Side-chain changes in a nanobody against a DUF1858 protein

The target is a DUF1858 domain-containing protein from Lactobacillaceae.

Target sequence: MPTIDLDTPVHDLVAQQPAIVDVMVAMGLDGVTDPKLLNTVGRFMTLRKGAKMKHIAIADLVQQLQAAGFEVQND

Starting nanobody, numbered sequentially rather than by an antibody scheme: EVQLVESGGGLVQPGGSLTLSCAASGFSISPYDMAWYRQAPGKKRELVAYIWTDGHTNYMKSVKGRFTISRDNAKNSVYLQMNSLRAEDTAVYYCAAIDFGSELSYWGQGTLVTVSS

Structure prediction before any mutation:
Amino acid sequence: MPTIDLDTPVHDLVAQQPAIVDVMVAMGLDGVTDPKLLNTVGRFMTLRKGAKMKHIAIADLVQQLQAAGFEVQND
Amino acid sequence: EVQLVESGGGLVQPGGSLTLSCAASGFSISPYDMAWYRQAPGKKRELVAYIWTDGHTNYMKSVKGRFTISRDNAKNSVYLQMNSLRAEDTAVYYCAAIDFGSELSYWGQGTLVTVSS
Repeated sequence: MPTIDLDTPVHDLVAQQPAIVDVMVAMGLDGVTDPKLLNTVGRFMTLRKGAKMKHIAIADLVQQLQAAGFEVQND
Repeated sequence: EVQLVESGGGLVQPGGSLTLSCAASGFSISPYDMAWYRQAPGKKRELVAYIWTDGHTNYMKSVKGRFTISRDNAKNSVYLQMNSLRAEDTAVYYCAAIDFGSELSYWGQGTLVTVSS
């Protein structure tokens, strides 16, 4: 299973693990599908920050990631 | 209606300073991250400065130490203090409200900054 860190910039995370885009879109981080946002804000945005912005509990995010086949590191 | 209106652009000599203002109407900036982008002729629009809802900031390397982004949620406004201006800072500057999702990001019309002797 691929292991991910909630604090990796989403720009880097999408490059490393393209399948994670579906989880990001489901949580409301559609900006990863827009190159203008991904290549700029995506270098600062992370899953942890995105979850806070979208009012998603970290536990719920972790469950969604695990259901999508990812292991979550440091949480 | 929803608007972001930039102001404060103009002609300035190298080494000079300008303060850009961005006033939001029709919505509150409080739940949004706010950003300044710029676009020089023939170039892609690039992120200059970003301010999170909690006040943390990020800057493009070439402007770090010279530009300061700030927000005043009570005045529904965002600012860009630009110091030590260089010719390469010449561009149209755009204010943006970013939620990093959906099609709800808002953009202003832009204000021109020209740095020339």

All structures and binding outcomes here come from computation; none has been measured.

Round 1. Q: After Y50V+W52M+F100L, does the binder hold the target more or less avidly? A: Less avidly, the prediction suggests, so the starting design remains the incumbent, our best so far. In it, binder Y50 rests on target V41, W52 lies against target F44, M45 and K49, and F100 in CDR3 nestles among target residues including L29, V32, L37 and V41. The variant cannot be placed reliably, but three smaller side chains probably cover this largely nonpolar surface less well.

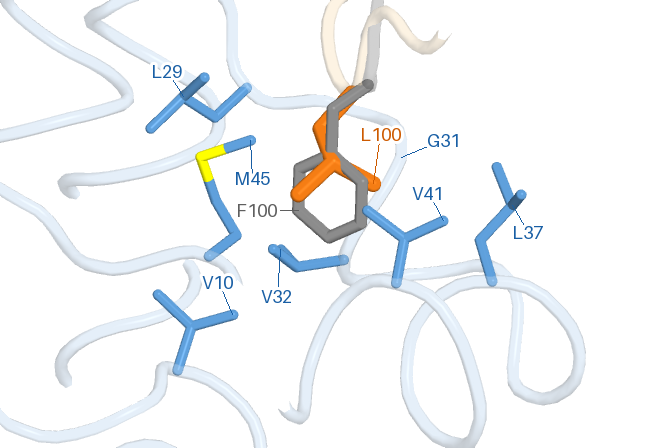
F100L, with the old side chain in gray, the new one in orange, and target residues including L29, V32, L37 and V41 in blue. Only one of the repeated predictions is pictured each time, with dashes for its possible hydrogen bonds; the text goes by what most predictions agree on, which may be fewer bonds.

Round 2. Q: Would swapping the incumbent for the D33E+F100P variant improve our hit? A: No, a predicted setback. Binder D33 in CDR1 only grazes target M45 and M53, whereas F100 adds a backbone hydrogen bond with target G31 to its packing. Proline has neither an aromatic ring nor a backbone NH, making it the likelier cause, although the changes come together and no dependable complex emerges.

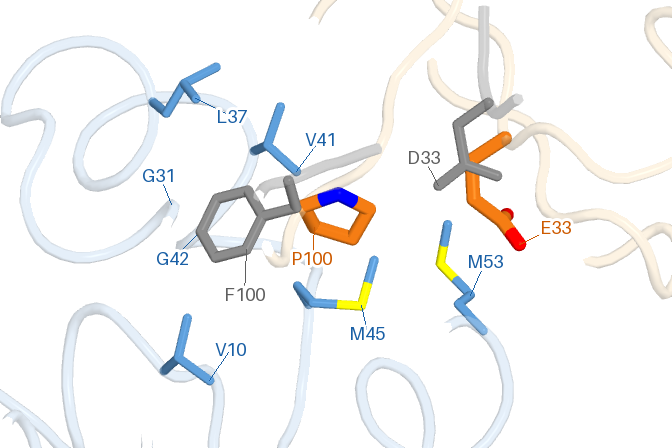
F100P and D33E, shown with target G31, L37, V41, M45 and M53.

Round 3. Q: Could you tell me whether G101A+S102R makes this a weaker binder? A: Not weaker; predicted to be stronger, in fact, and it becomes the incumbent. Binder G101 only brushes the target, while A101 makes a backbone hydrogen bond with target D30. S102 skims that aspartate, and R102 finds no lasting partner. Elsewhere, binder Y50 gains target F44 and binder E103 settles against target D30 and G31, though binder D99 loses a hydrogen bond to target K54. Alanine may steady CDR3, but neither change is tested alone.

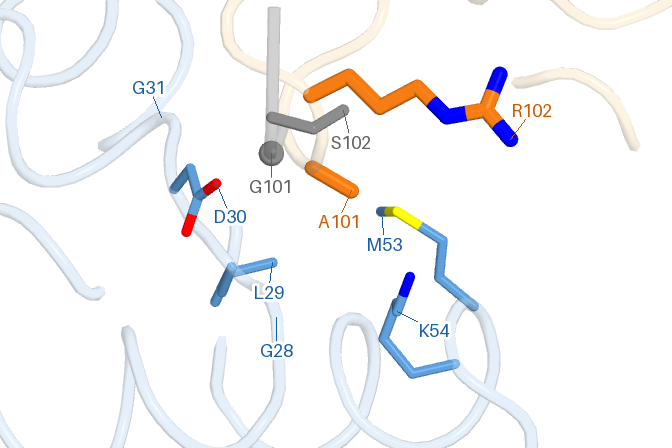
G101A and S102R, shown with target G28, D30, G31 and K54.

Round 4. Q: Is this binder improved by Y50F+N58Y+E103T? A: It appears not; predicted binding worsens sharply. F50 keeps the packing on target V41 and F44, and Y58 touches F44 as asparagine does. T103 removes a negative charge beside target D34 and hydrogen-bonds to the backbone of target D30. Binder F100 loses target L29, but the contacts do not readily explain so large a drop.

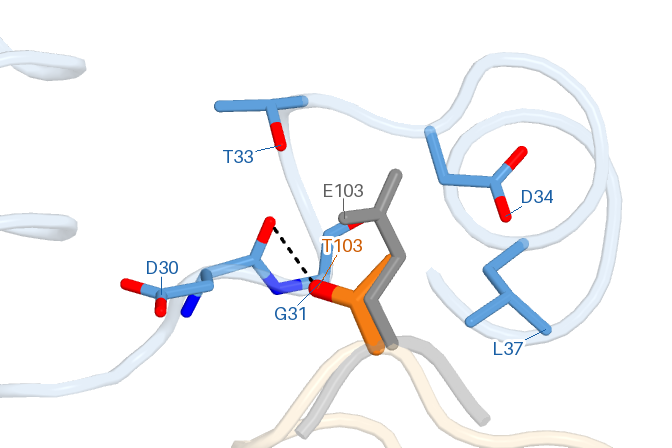
E103T, shown with target D30, G31, T33, D34 and L37.

Round 5. Q: How does the A101H+E103H variant compare with the incumbent in affinity? A: It falls short in the prediction. H101 keeps the backbone bond with target D30, adds a hydrogen bond to target G28 and reaches target L29, G50 and K54. H103 replaces the like-charge pairing with target D34 by a hydrogen bond. These contacts look favorable and leave the decline unexplained.

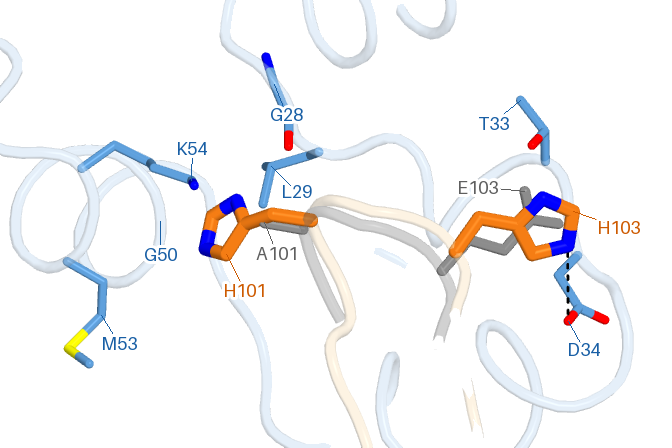
A101H and E103H, shown with target G28, L29, D34, G50 and K54.

Round 6. Q: After Y50T+F100K+E103V, is the target bound more or less avidly? A: Far less avidly, by the computed result, and with no trustworthy binding position. Threonine removes the ring lying on target V41 and F44, and valine removes the acid near target D34. Lysine puts a charge where binder F100 meets target V32, L37 and M45, which is plausibly the greatest cost, since nonpolar surroundings compensate poorly for lost water.

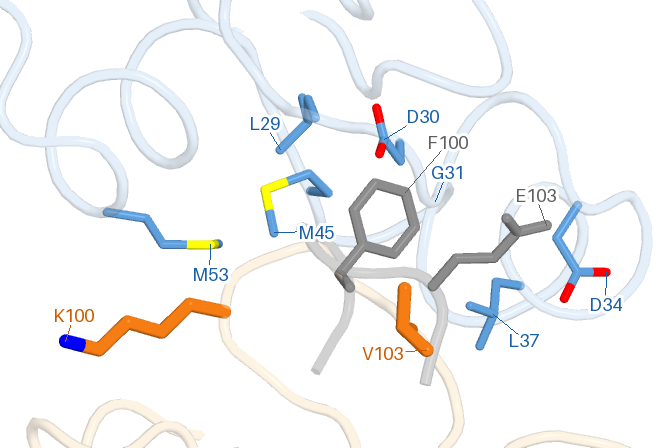
F100K and E103V, with the variant laid onto the incumbent's pose beside target L29, D30, D34, L37 and M45.

Round 7. Q: Would trading the incumbent for N58L+A101Y+E103I give us a better hit? A: No, a large predicted setback. In the incumbent, binder N58 touches target F44, while A101 and E103 lie along target D30. Tyrosine may crowd the close backbone approach at position 101, but with three changes and an uncertain complex, that is only a guess.

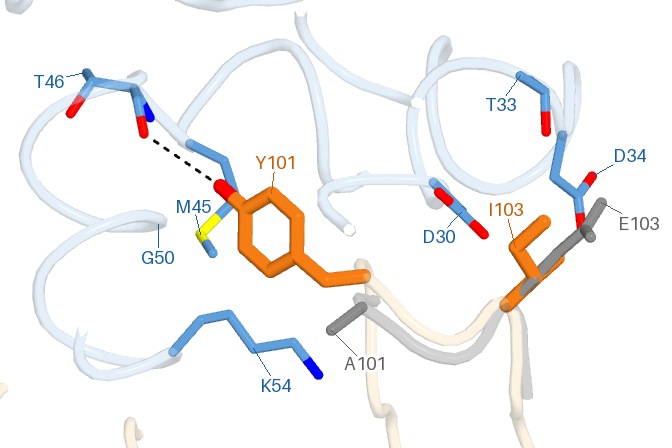
A101Y and E103I, shown with target D30, D34, M45, G50 and K54.

Round 8. Q: Might you tell me whether W52E weakens the binder? A: Yes, it is predicted to be much weaker. In CDR2, binder W52 spreads across target F44, M45 and K49; glutamate gives up that packing for a salt bridge with K49. In this incumbent, at least, the new charge pair apparently cannot repay the loss of the broad ring.

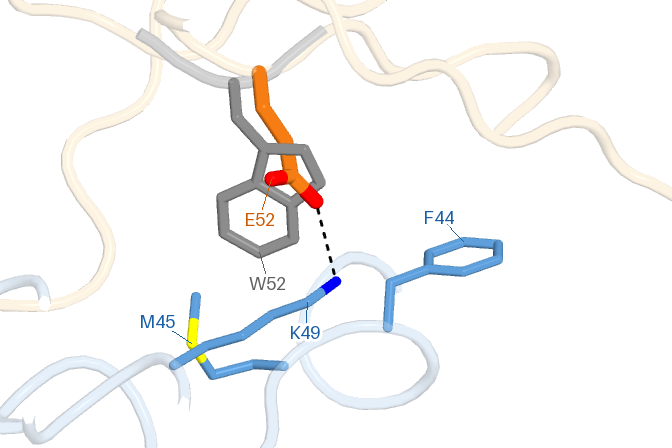
W52E, shown with target F44, M45 and K49.

Round 9. Q: Is the binder improved by D54W+F100G+E103A? A: It appears not; modelled binding worsens greatly, and the variant has no reliable placement. Binder D54 loses the charge that pairs with target K52, F100 loses its whole side chain, and E103 is shortened beside target D30 and D34. Either of the first two losses could plausibly dominate, so this says little about alanine at 103.

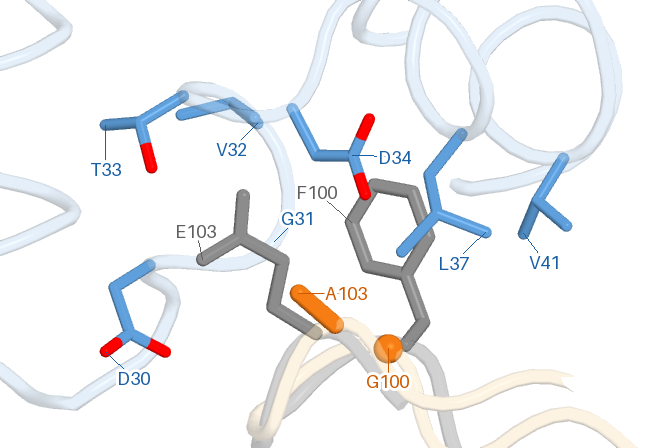
F100G and E103A, shown with target D30, V32, D34, L37 and V41.

Round 10. Q: How does the affinity of the Y59N variant compare with the incumbent's? A: It is predicted to fall short. Both tyrosine and asparagine at this CDR2 position hardly reach target F44, so direct contacts offer no explanation. The tyrosine may instead support the nanobody's own structure.

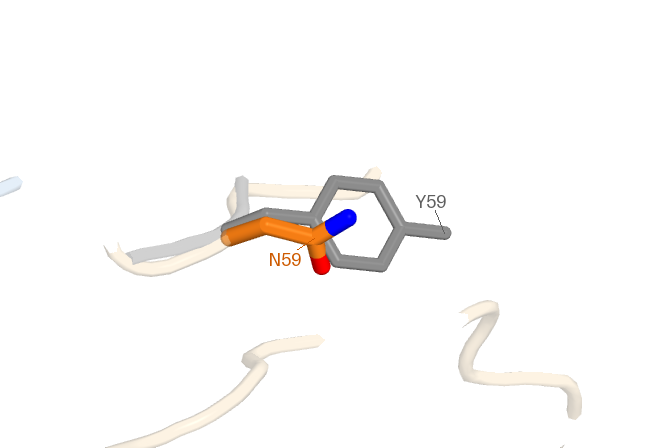
Y59N, with no target residue near enough to be drawn.

Round 11. Q: After D54L, does the nanobody bind more or less avidly? A: Much less avidly, the prediction indicates. Binder D54 in CDR2 forms a salt bridge with target K52, which leucine cannot make. No convincing complex is available to inspect, but this single change suggests that the charge pair matters.

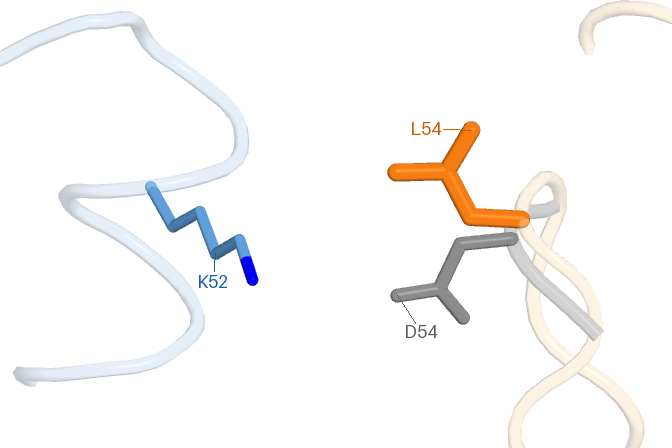
D54L, shown with target K52.

Round 12. Q: Would replacing the incumbent with Y50M+N58I improve our hit? A: No, a severe computed setback, with the binding position left uncertain. Binder Y50 and N58 both lean on target F44, and Y50 also covers target V41. Both replacements are nonpolar, so hydrophobicity alone seems insufficient here; shape or polar groups may count too.

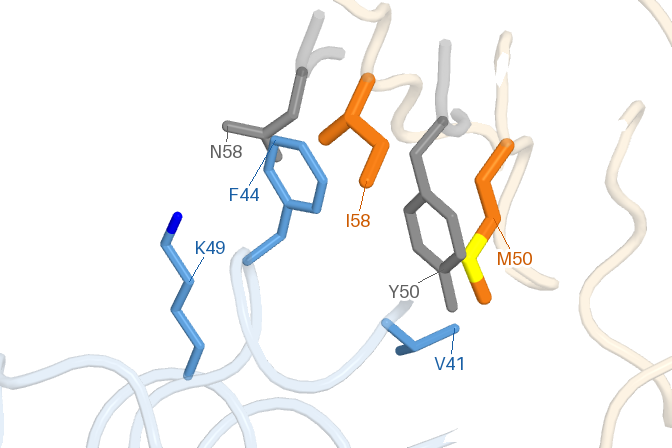
Y50M and N58I, shown with target V41, F44 and K49.

Round 13. Q: I wonder, does H56D make this a weaker binder? A: Not weaker; stronger in the prediction, and the change is carried forward. Binder H56 in CDR2 has no settled target contact, whereas aspartate forms a salt bridge with target K49. Binder I98 also shifts from target V41 to L37. The likely benefit is an acid near the lysine, gained without sacrificing binder W52.

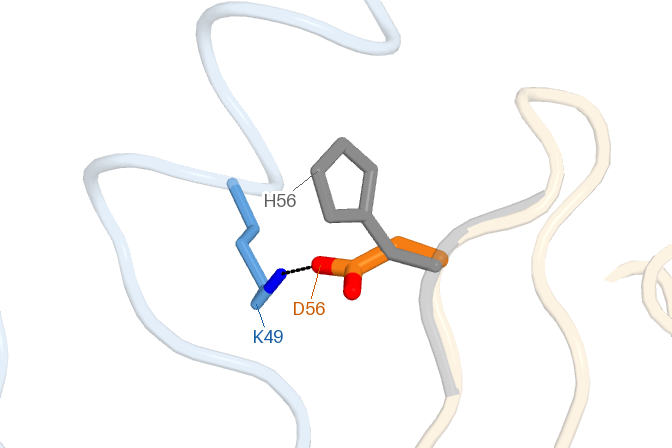
H56D, shown with target K49.

Round 14. Q: Is this binder improved by N58E+E103A+S105A? A: It appears so, by a wide predicted margin, and this variant becomes the incumbent. E58 keeps asparagine's contact with target F44 and takes over the salt bridge to target K49 from binder D56. A103 still touches target D30 but no longer sets an acid beside target D34. Position 105 has no steady contact before or after. Better charge matching at both sites is a reasonable reading, though the credit cannot be divided.

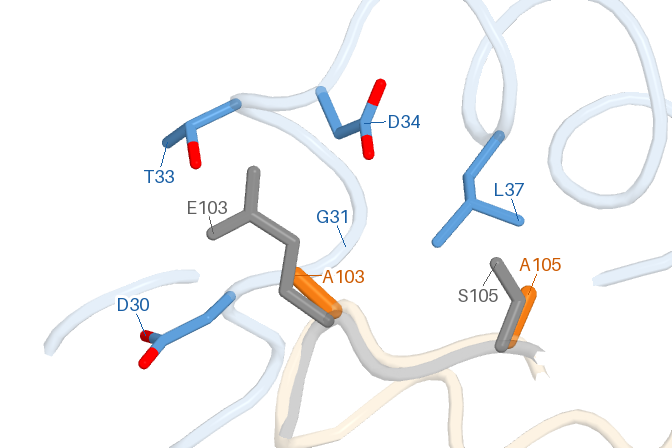
E103A and S105A, shown with target D30, G31, D34 and L37.

Round 15. Q: How does W52E+E58D compare with the incumbent in affinity for the target? A: It matches it closely in the prediction, so the incumbent stays. E52 gives up target F44 and M45 but bridges to target K49 and K52, while D58 preserves the contacts of E58. Binder D56 also pairs with target K52. This richer charge network may offset the missing ring, which would explain the contrast with round 8.

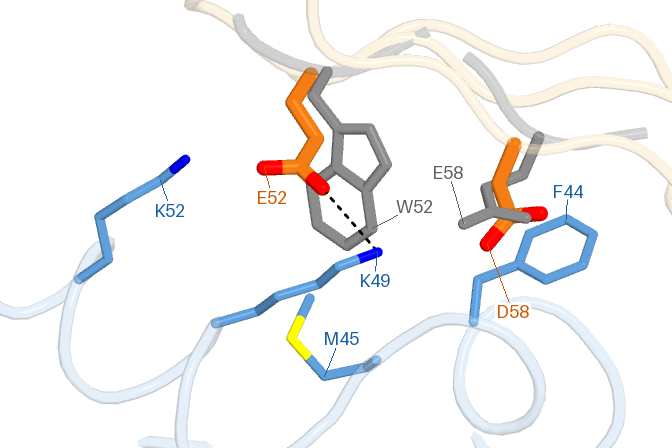
W52E and E58D, shown with target F44, M45, K49 and K52.

Round 16. Q: After D54T+A103I, is binding more or less avid? A: Less avid, as modelled. Threonine loses the salt bridge with target K52 and finds nothing in its place. Isoleucine extends beyond target D30 to G31, D34 and L37. The lost bridge fits round 11, though the extra bulk at binder position 103 could also contribute.

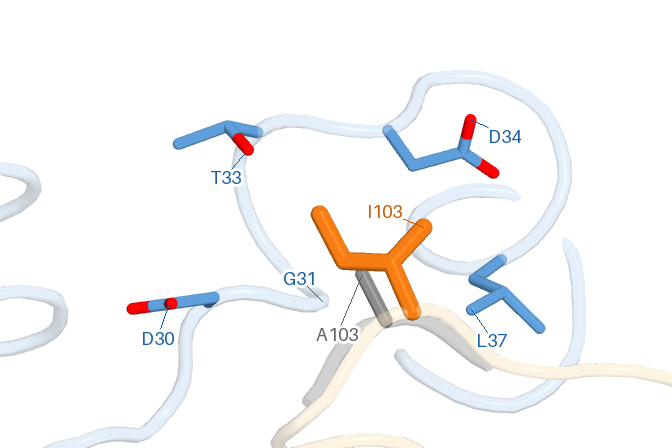
A103I, shown with target D30, G31, D34 and L37.

Round 17. Q: Would exchanging the incumbent for the A103H variant improve our hit? A: No, a major predicted setback. Histidine touches target D30 just as alanine does, and binder I98 and F100 even gain packing. The contacts do not account for the loss; perhaps the loop accommodates a small residue more easily here.

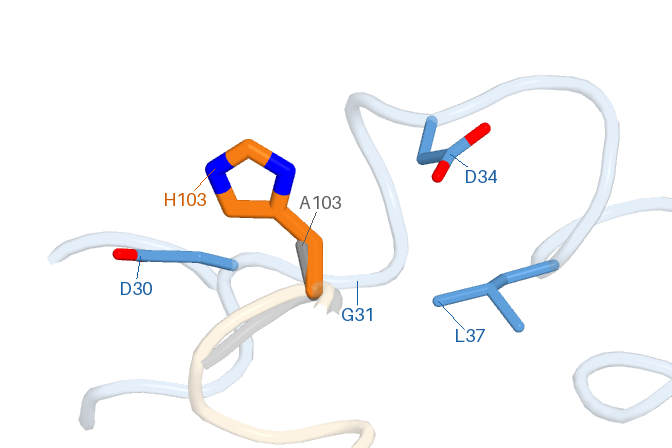
A103H, shown with target D30, G31, D34 and L37.

Round 18. Q: Could you say whether L104Y makes the binder weaker? A: Not weaker, just about equivalent in the prediction, so L104 is retained. Either side chain only skims target L37, although binder L47 picks up target V41 in the variant. This CDR3 position seems too peripheral for the larger ring to matter.

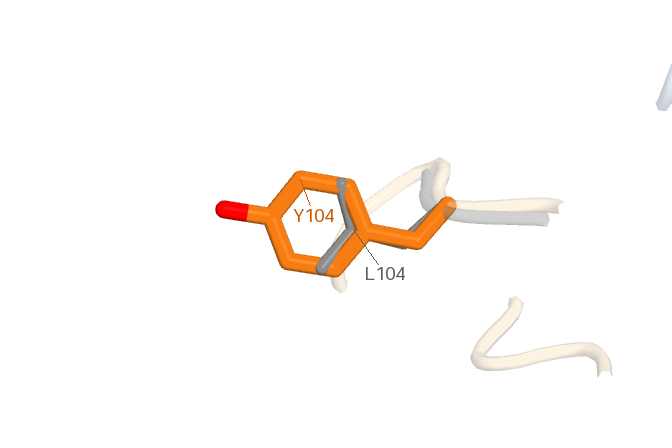
L104Y, with no target residue close enough to appear.

Round 19. Q: Is the binder improved by Y50L+W52L+E58Q? A: It appears not; computed binding worsens greatly. L50 keeps target F44 but loses V41. L52 loses target F44 and M45 and scarcely reaches K49. Q58 still rests on target F44 but lacks the charge to pair with K49. Packing and charge attraction shrink together, which probably explains the size of the fall.

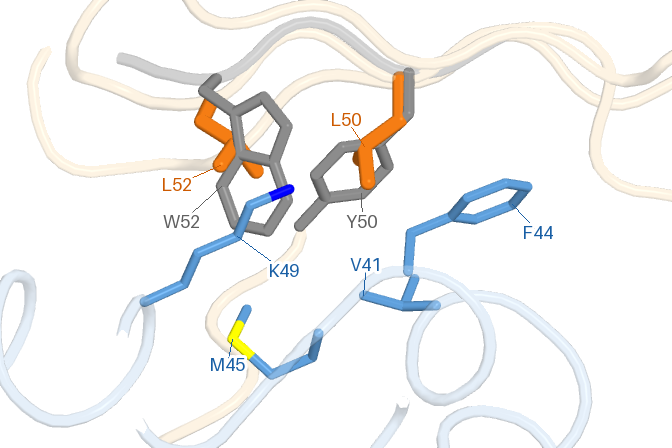
W52L and Y50L, shown with target V41, F44, M45 and K49.

The best design overall is the incumbent from round 14. It carries H56D+N58E+G101A+S102R+E103A+S105A, has a confidently modelled interface, and is predicted to bind far better than the start.

Final sequence: EVQLVESGGGLVQPGGSLTLSCAASGFSISPYDMAWYRQAPGKKRELVAYIWTDGDTEYMKSVKGRFTISRDNAKNSVYLQMNSLRAEDTAVYYCAAIDFARALAYWGQGTLVTVSS

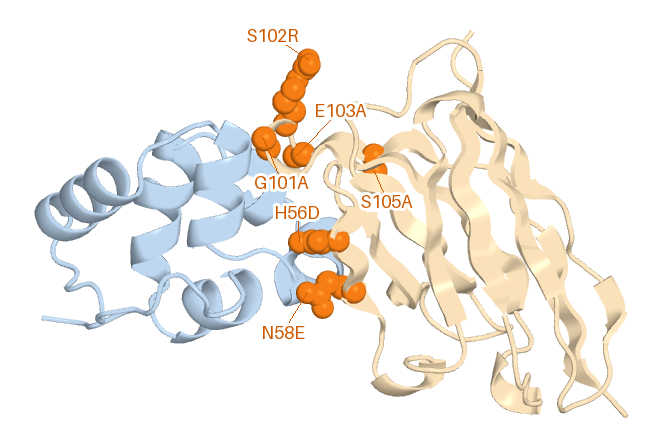
The whole final complex, with the target in pale blue, the binder in pale orange and side chains that differ from the start as orange spheres.

Against this target, the predictions favor aromatic packing flanked by well-matched charges. Binder F100 sits among target V32, L37, V41 and M45, while binder Y50 and W52 cover the patch around target F44. Binder Y37 and L47 in the framework add contacts at target T40, and binder I98 meets target L37. The backbones of F100 and A101 hydrogen-bond to target G31 and D30.

In CDR2, the predictions favor acids at 54, 56 and 58, near target K49 and K52. In CDR3, they favor small, neutral alanines at 101 and 103, beside the acidic stretch holding target D30 and D34.

They argue against removing the acid at binder position 54, placing histidine at 103 or exchanging Y59 for asparagine. Every variant replacing F100 or Y50 also fares worse, although always alongside other changes. Losing W52 is tolerated only in the variant where several acids engage both target lysines. Extra contacts alone are no assurance of better predicted binding.